Client: The target is an HTH luxR-type domain-containing protein from Streptosporangiaceae: MVDALRALFEALWARATPLRYPPGAVQVLRLASQGLCDETISRVLNLSVRTVRTRSAEAMSELGVQSRFQAGVEATRRGWL

The starting antibody Fv, numbered sequentially along each chain, is: VH: QVQLQQSGPELVRPGASVKMSCKASGYTFDEYNMHWVKQRPGQALEWIGMIEADSGSATLNQKFRGKATLNVDKSSNTAYMQLSSLTSEDSAVYYCARGGYGLAYWGQGTTLTVSS VL: DIQMTQSPASLSASVGETVTITCRASENVNKWLTWYQQKQGKSPQLLVYNANNLAEGVPSRFSGSGSGTQFSLKINSLQPEDFGGYFCQHYMRYPWTFGGGTKLEVK

Folding the sequences together gives this model.
């Protein structure tokens, strides 16, 4: 049930946001919130390390936070994660 | 839609070199790594290596050091693999592949036949 | 290098049967494991990623399970289009390695 509700939420979120939130930034943030370092995220998502860092920065900017810890907390509060 | 279009089949003599290509479309080429995989009939697939499209930095399986060279051309969204000093053991189908999780998108394969 | 041991190497089954293919990793690969299907003469196609997530478009009769060193792919109620080759692969660290494959044939 929780997974189905999250999938529904993500679909509604994509439609409700005028500026589309990049799906790749959510992927990176989700893995980072699980404690994975950029190099492991790069291998798992098949992205260059530079791209991992760029998408992480995009997520933090959208969330209005300055650290990955804050990003994990704020993203969880907003239901992104 | 992600597409990887590989160059056509190659028939070469032992000792030669070959360069095959993988043209990418449907995504931002320099954000993802490109992987190369070898498949001989009746054998497990072998990971040859990967290249970061943005930096050109490659990581090779130790088994293919000195055999394979990976390159990218960002202006044409194309990855290249060169195989050198060819022997009959190099006869195989070679795939390029791009992942999301694992290797989600595969080219159609380039068949290499090394014949004396 | 992390070795992937896949079993069985070949398997005969009838349409409607349920089959299970297994892979063992020589070291912990967490959940960083994929399953692929490959039909004769075709490129591999992703079935399962992160051990138990179905790739987009894959029928729900496929399921993956496991973590660490032991993994399974289960196919419920086999359909005619399910016969072919199956491979596991880890992406825990480089070099990436594949299982030896399972040839699933109609009985």
């Amino acid at each position: 049930m929780v997974d189905a509700l999250r999938a529904l939420f993500e679909a509604l979120w994509a439609r409700a946001t005028p500026l589309r939130y990049p799906p790749g930034a959510v992927q990176v943030l989700r893995l980072a919130s699980q404690g994975l370092c950029d190099e492991t995220i790069s291998r798992v998502l098949n992205l260059s390390v530079r791209t991992v860092r760029t998408r992480s920065a995009e997520a933090m900017s959208e969330l209005g936070v300055q650290s990955r810890f804050q990003a994990g907390v704020e993203a969880t509060r907003r239901g992104w994660l | 839609q992600v597409q990887l279009q590989q160059s056509g089949p190659e028939l070469v003599r032992p000792g030669a070199s070959v360069k095959m290509s993988c043209k990418a479309s449907g995504y931002t080429f320099d954000e993802y790594n490109m992987h190369w995989v070898k498949q001989r009939p009746g054998q497990a697939l072998e990971w040859i290596g990967m290249i970061e499209a943005d930096s050109g930095s490659a990581t090779l399986n130790q088994k293919f050091r000195g055999k394979a060279t990976l390159n990218v051309d960002k202006s044409s969204n194309t990855a290249y693999m060169q195989l050198s000093s060819l022997t009959s053991e190099d006869s195989a189908v070679y795939y390029c592949a791009r992942g999301g999780y694992g290797l989600a998108y595969w080219g159609q394969g380039t068949t290499l036949t090394v014949s004396s | 290098d992390i070795q992937m041991t896949q079993s069985p190497a070949s398997l005969s089954a009838s349409v409607g049967e349920t089959v299970t293919i297994t892979c063992r990793a020589s070291e912990n690969v967490n959940k960083w494991l994929t399953w692929y299907q490959q039909k004769q003469g075709k490129s591999p196609q992703l079935l399962v990623y992160n051990a138990n997530n179905l790739a987009e478009g894959v029928p729900s009769r496929f399921s993956g399970s496991g973590s660490g060193t032991q993994f399974s792919l289960k196919i419920n109620s086999l359909q005619p289009e399910d016969f072919g080759g199956y491979f596991c692969q880890h992406y825990m660290r480089y070099p990436w390695t594949f299982g030896g494959g399972t040839k699933l044939e109609v009985k």

Consultant: All structures and outcomes here come from computed predictions, not measurements.

Client: If we swap in light-chain Y91E, in CDR-L3, does the predicted hold on the target change?

Consultant: Yes, it weakens. An aromatic ring becomes an acid, but neither parent nor candidate has a reliable pose, so contacts cannot explain why.

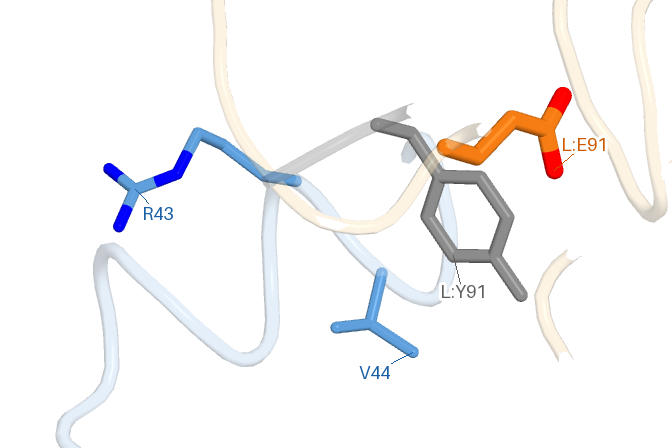
Light-chain Y91E near target R43 and V44, with the old side chain gray, the new orange and the target blue. Only one of the repeated predictions is pictured each time, with dashes for its possible hydrogen bonds; the description keeps to bonds found in a majority of the models.

Client: With heavy-chain H35I and Y101M plus light-chain M92Q, does the binder become less sticky?

Consultant: Yes, less sticky in the prediction. These edits span CDR-H1, CDR-H3 and CDR-L3, and with the pose still uncertain, none can be singled out.

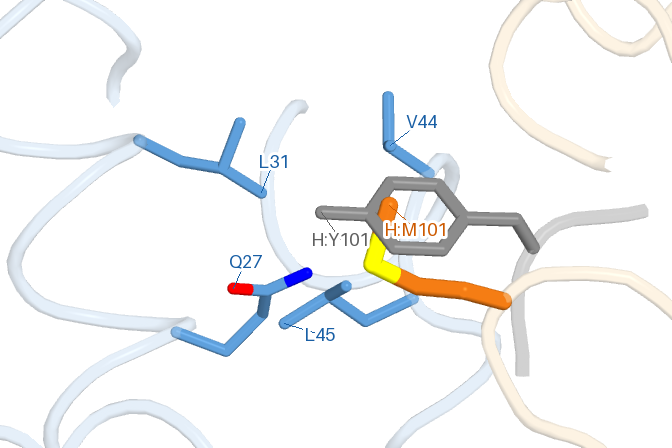
Heavy-chain Y101M near target Q27, L31, V44 and L45.

Client: Is heavy-chain E52D, in CDR-H2, predicted to bind more strongly?

Consultant: Yes, it appears to, and it becomes the parent. A credible pose emerges, with D52 resting against target S48 and hydrogen-bonding to the target V49 backbone. The shorter acid probably fits this close approach better.

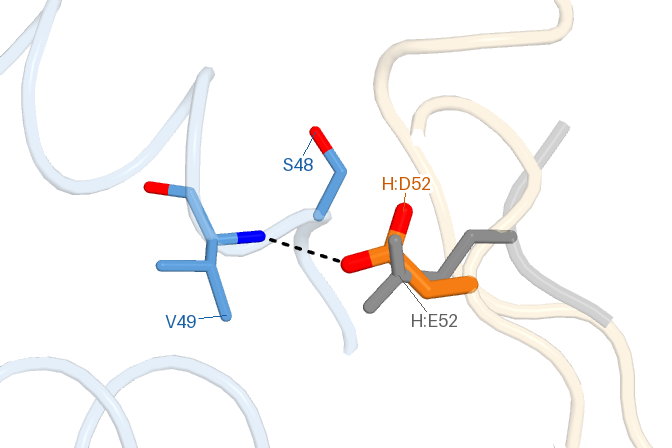
Heavy-chain E52D with target S48 and V49.

Client: Would heavy-chain G100S with G102P, in CDR-H3, outcompete the parent?

Consultant: No, it is predicted to lose. Both glycine backbones hydrogen-bond to target N46. P102 keeps its bond, while S100 merely grazes target L45. New bonds elsewhere, to target Q27, N46 and T51, do not compensate, perhaps because the loop benefits from glycine's flexibility.

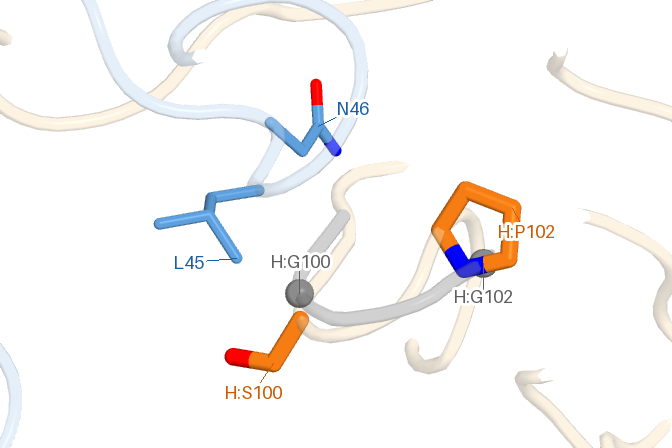
Heavy-chain G100S and G102P with target L45 and N46.

Client: Does light-chain M92G, in CDR-L3, change the modelled hold?

Consultant: Yes, it holds better and is carried forward. Methionine only brushes target R43; now the backbones of light-chain G92 and Y91 both hydrogen-bond to it. Removing the side chain may let the loop settle around that arginine.

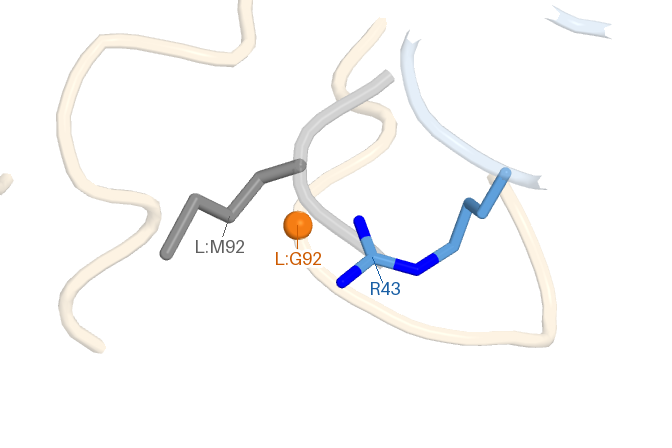
Light-chain M92G with target R43.

Client: Do light-chain Y91F and G92R make it less sticky?

Consultant: Yes, it is predicted to be less sticky. F91 still lies against target V44, but both positions lose their backbone bonds to target R43. A bulky positive residue beside an arginine is a plausible cause, though this pair does not isolate it.

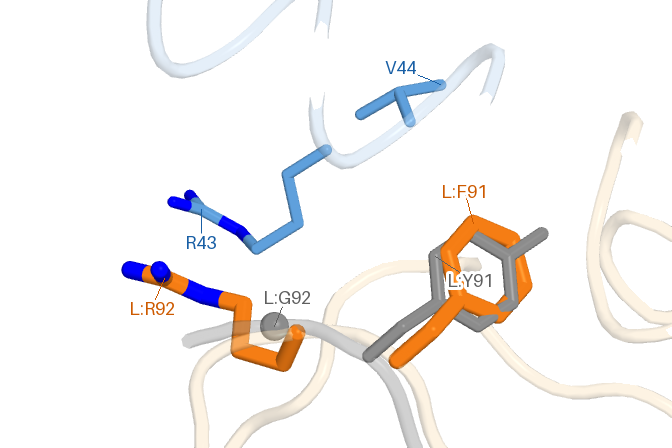
Light-chain Y91F and G92R with target R43 and V44.

Client: Is heavy-chain N33L, in CDR-H1, predicted to bind more strongly?

Consultant: No, it appears comparable, so the parent stays. Leucine gives up asparagine's hydrogen bonds to target S42 and L47, keeps the backbone bond to target N46, and adds packing against L47. Nonpolar contact seems to offset the lost bonds.

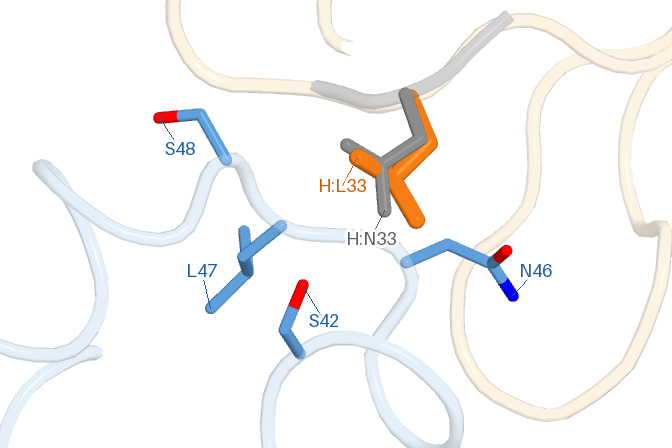
Heavy-chain N33L with target S42, N46, L47 and S48.

Client: Would light-chain R93W, in CDR-L3, outcompete the parent?

Consultant: No, the model has it losing. The arginine skims target R43, whereas tryptophan finds no lasting contact, and light-chain Y91 loses its backbone bond to R43. The large ring may disturb the loop.

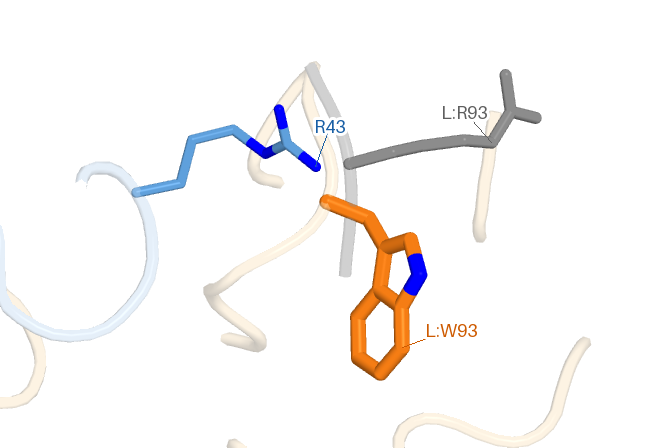
Light-chain R93W near target R43.

Client: If we swap in heavy-chain D52N and Y101V, does it hold differently?

Consultant: Yes, the predicted hold is far weaker, and the pose becomes unreliable. The edits remove the charge by the target V49 backbone and the ring covering target V44 and L45. Either loss could matter.

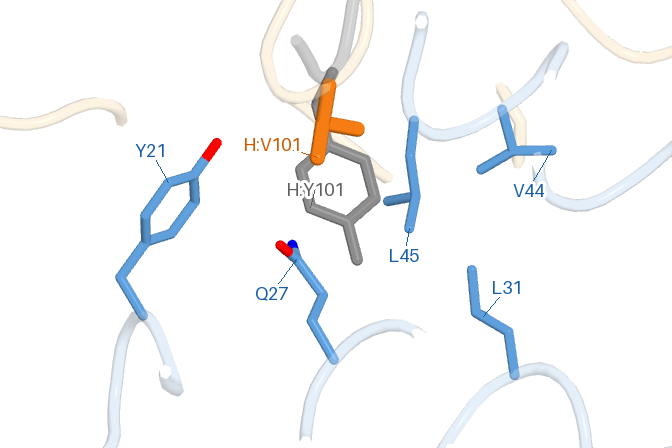
Heavy-chain Y101V near target Y21, Q27, L31, V44 and L45.

Client: Is it less sticky with heavy-chain N33L and Y101W?

Consultant: No, about equally sticky in the model, and the parent stays. L33 again trades hydrogen bonds for packing, while W101 touches target L45 but leaves V44. A larger ring seems tolerated.

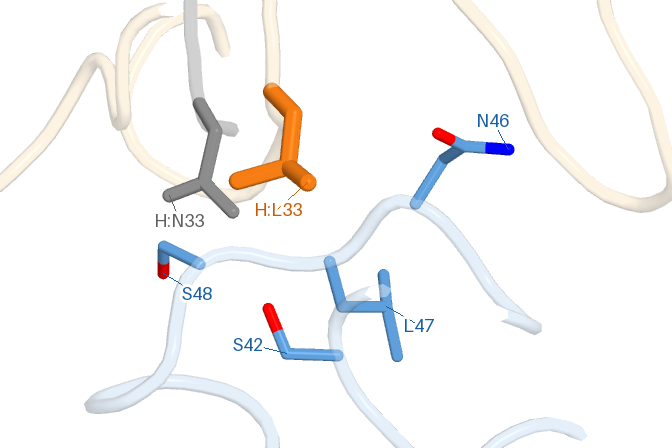
Heavy-chain N33L with target S42, N46, L47 and S48.

Client: Is light-chain Y49F predicted to bind more strongly?

Consultant: No, it appears comparable and is not kept. This framework position makes no persistent target contact, with or without its hydroxyl.

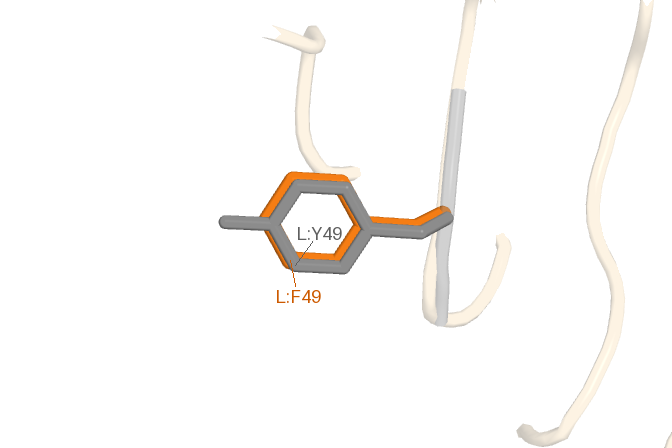
Light-chain Y49F, with no target residue close enough to draw.

Client: Would heavy-chain Y32Q and D54Y plus light-chain R93Y outcompete the parent?

Consultant: No, it is predicted to lose badly. In CDR-H1, Q32 trades packing on target L47 for a hydrogen bond to target N46. In CDR-H2, Y54 hydrogen-bonds to target R50 but cannot keep aspartate's salt bridge. Heavy-chain D30 also loses its bridge to R50 and its bond to target S48, while light-chain Y93 still only skims target R43. The lost charge pairing may contribute.

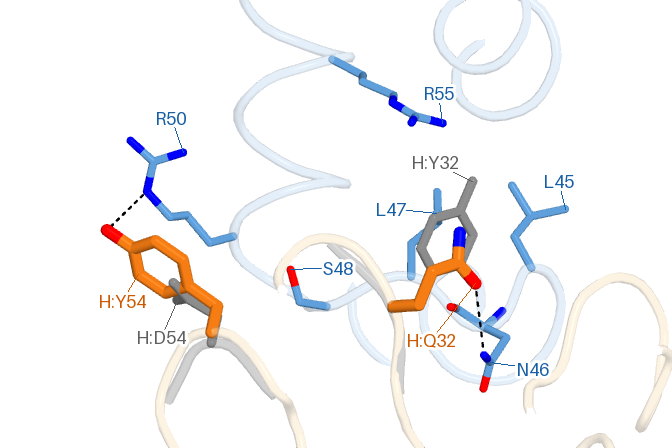
Heavy-chain Y32Q and D54Y with target N46, L47, S48 and R50.

Client: Do heavy-chain N33D and D52Q plus light-chain Y94L alter the hold?

Consultant: Yes, the modelled hold drops sharply, leaving no dependable pose. The edits put a charge beside target S42 and N46, lengthen and neutralize the residue at target V49, and take a CDR-L3 ring off target R43. Their effects cannot be separated.

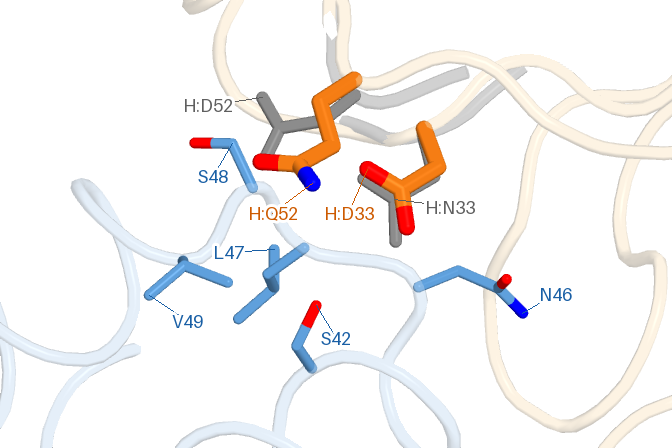
Heavy-chain N33D and D52Q, laid onto the parent's pose, with target S42, N46, L47, S48 and V49.

Client: What about stickiness with heavy-chain E31L and Y32T plus light-chain Y94E?

Consultant: It is predicted to be far less sticky, again without a trustworthy pose. In the parent, E31 of CDR-H1 forms a salt bridge with target R55, and the tyrosines lie against target L47 and R43. Losing the acid and both rings together may be too much.

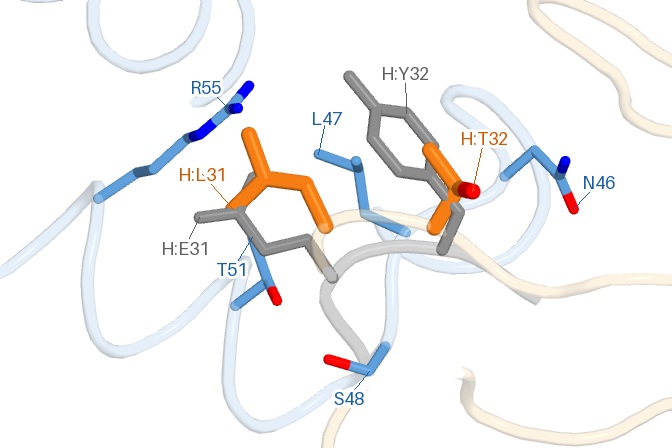
Heavy-chain E31L and Y32T near target L47, S48, T51 and R55.

Client: Is light-chain Y94W predicted to bind more strongly?

Consultant: No, it appears comparable, so tyrosine stays. Either ring packs against target R43, suggesting that an aromatic face is enough.

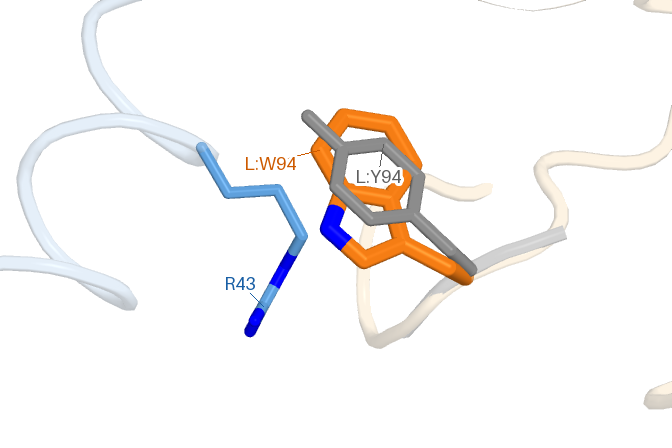
Light-chain Y94W with target R43.

Client: Would heavy-chain Y101W and L103H plus light-chain Y91F outcompete the parent?

Consultant: Yes, it is predicted to, and it becomes the parent. W101 packs against target Q27 and L45, where tyrosine covered V44 and L45. F91 stays on target V44 but loses its backbone bond to target R43. Backbone bonds to target N46 shift from heavy-chain G100 and G102 to N33 and G99. Position 103, in CDR-H3, has no stable contact either way. No single edit can take the credit.

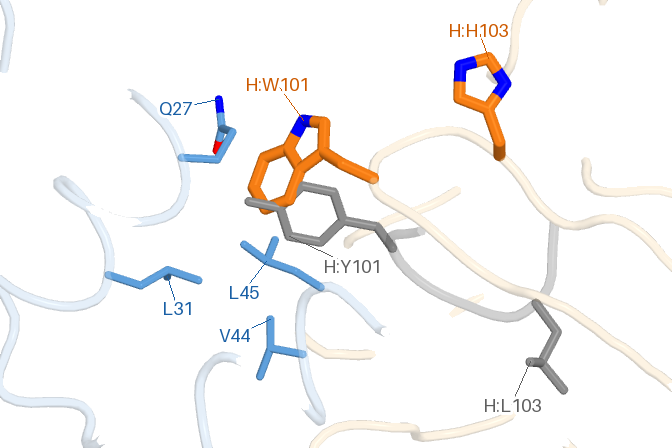
Heavy-chain Y101W and L103H with target Q27, L31, V44 and L45.

Client: If we swap in heavy-chain N33L and light-chain W96L, does the hold change?

Consultant: Yes, it holds better in the model, and both edits are kept. L33 again exchanges side-chain hydrogen bonds for packing on target L47. In CDR-L3, L96 grazes target R43, which tryptophan did not steadily reach, and light-chain F91 regains its backbone bond there. N33L alone was neutral earlier, which points toward W96L, but the parent has since changed.

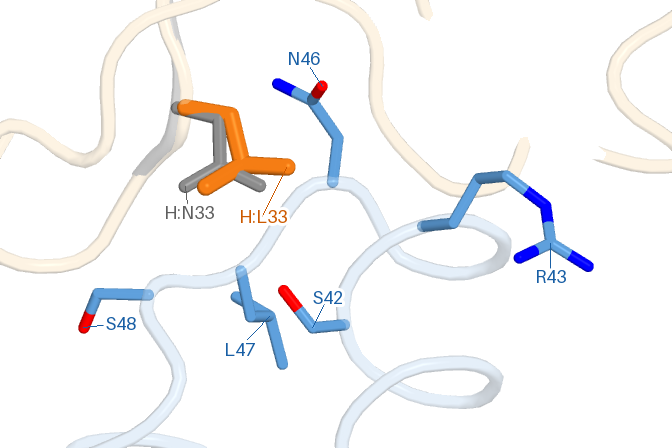
Heavy-chain N33L with target S42, R43, N46, L47 and S48.

Client: Do heavy-chain L33N and W101L make it less sticky?

Consultant: No, it is predicted to be about equally sticky, so the parent stays. N33 recovers its hydrogen bonds to target S42 and L47. L101 leaves target V44 but keeps Q27 and L45 and reaches P23 and G24, so a ring may not be essential there.

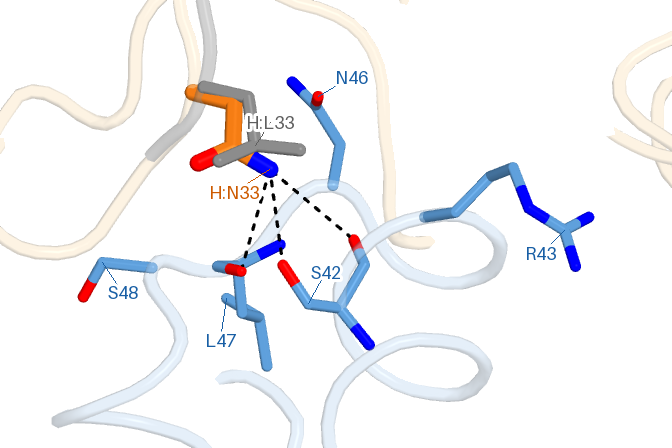
Heavy-chain L33N with target S42, R43, N46, L47 and S48.

Client: Which design comes out best overall?

Consultant: The one with heavy-chain N33L, E52D, Y101W and L103H and light-chain Y91F, M92G and W96L. It has a confident pose and is predicted to bind far better than the start.

Its sequence is: VH: QVQLQQSGPELVRPGASVKMSCKASGYTFDEYLMHWVKQRPGQALEWIGMIDADSGSATLNQKFRGKATLNVDKSSNTAYMQLSSLTSEDSAVYYCARGGWGHAYWGQGTTLTVSS VL: DIQMTQSPASLSASVGETVTITCRASENVNKWLTWYQQKQGKSPQLLVYNANNLAEGVPSRFSGSGSGTQFSLKINSLQPEDFGGYFCQHFGRYPLTFGGGTKLEVK

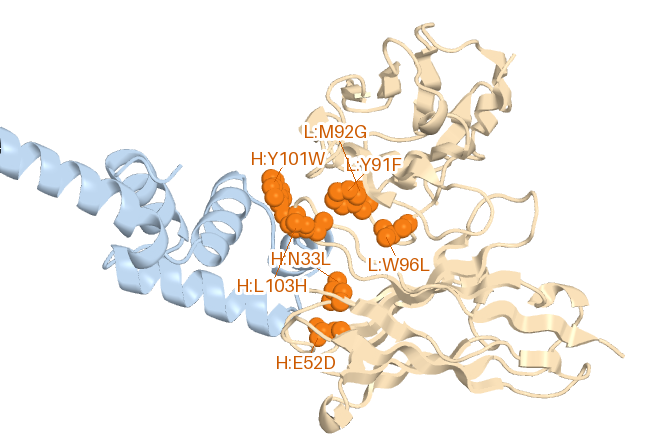
The final complex, with the target pale blue, the binder pale orange and side chains that differ from the start as orange spheres.

Client: What does this target want from a binder?

Consultant: The predictions favor a grip on the target's N46–S48 loop and its flanking helices. On the heavy chain, that means a short acid at 52 for the target V49 backbone, acids at 30 and 54 for target R50, and another at 31 for target R55. Y32 covers target L47, while H35 and the backbones of 33 and G99 hydrogen-bond to target N46. Position 33 takes leucine or asparagine, and 101 suits a sizeable hydrophobic side chain against target L45.

On the light chain, they favor rings at 32 and 91 against target V44. Around target R43, they favor glycine at 92, tyrosine or tryptophan at 94, and possibly leucine at 96.

They disfavor bulk at light-chain 92 and tryptophan at 93. Replacing the CDR-H3 glycines at 100 and 102, or stripping interface acids and rings, also looks costly, though those edits appear only in combination.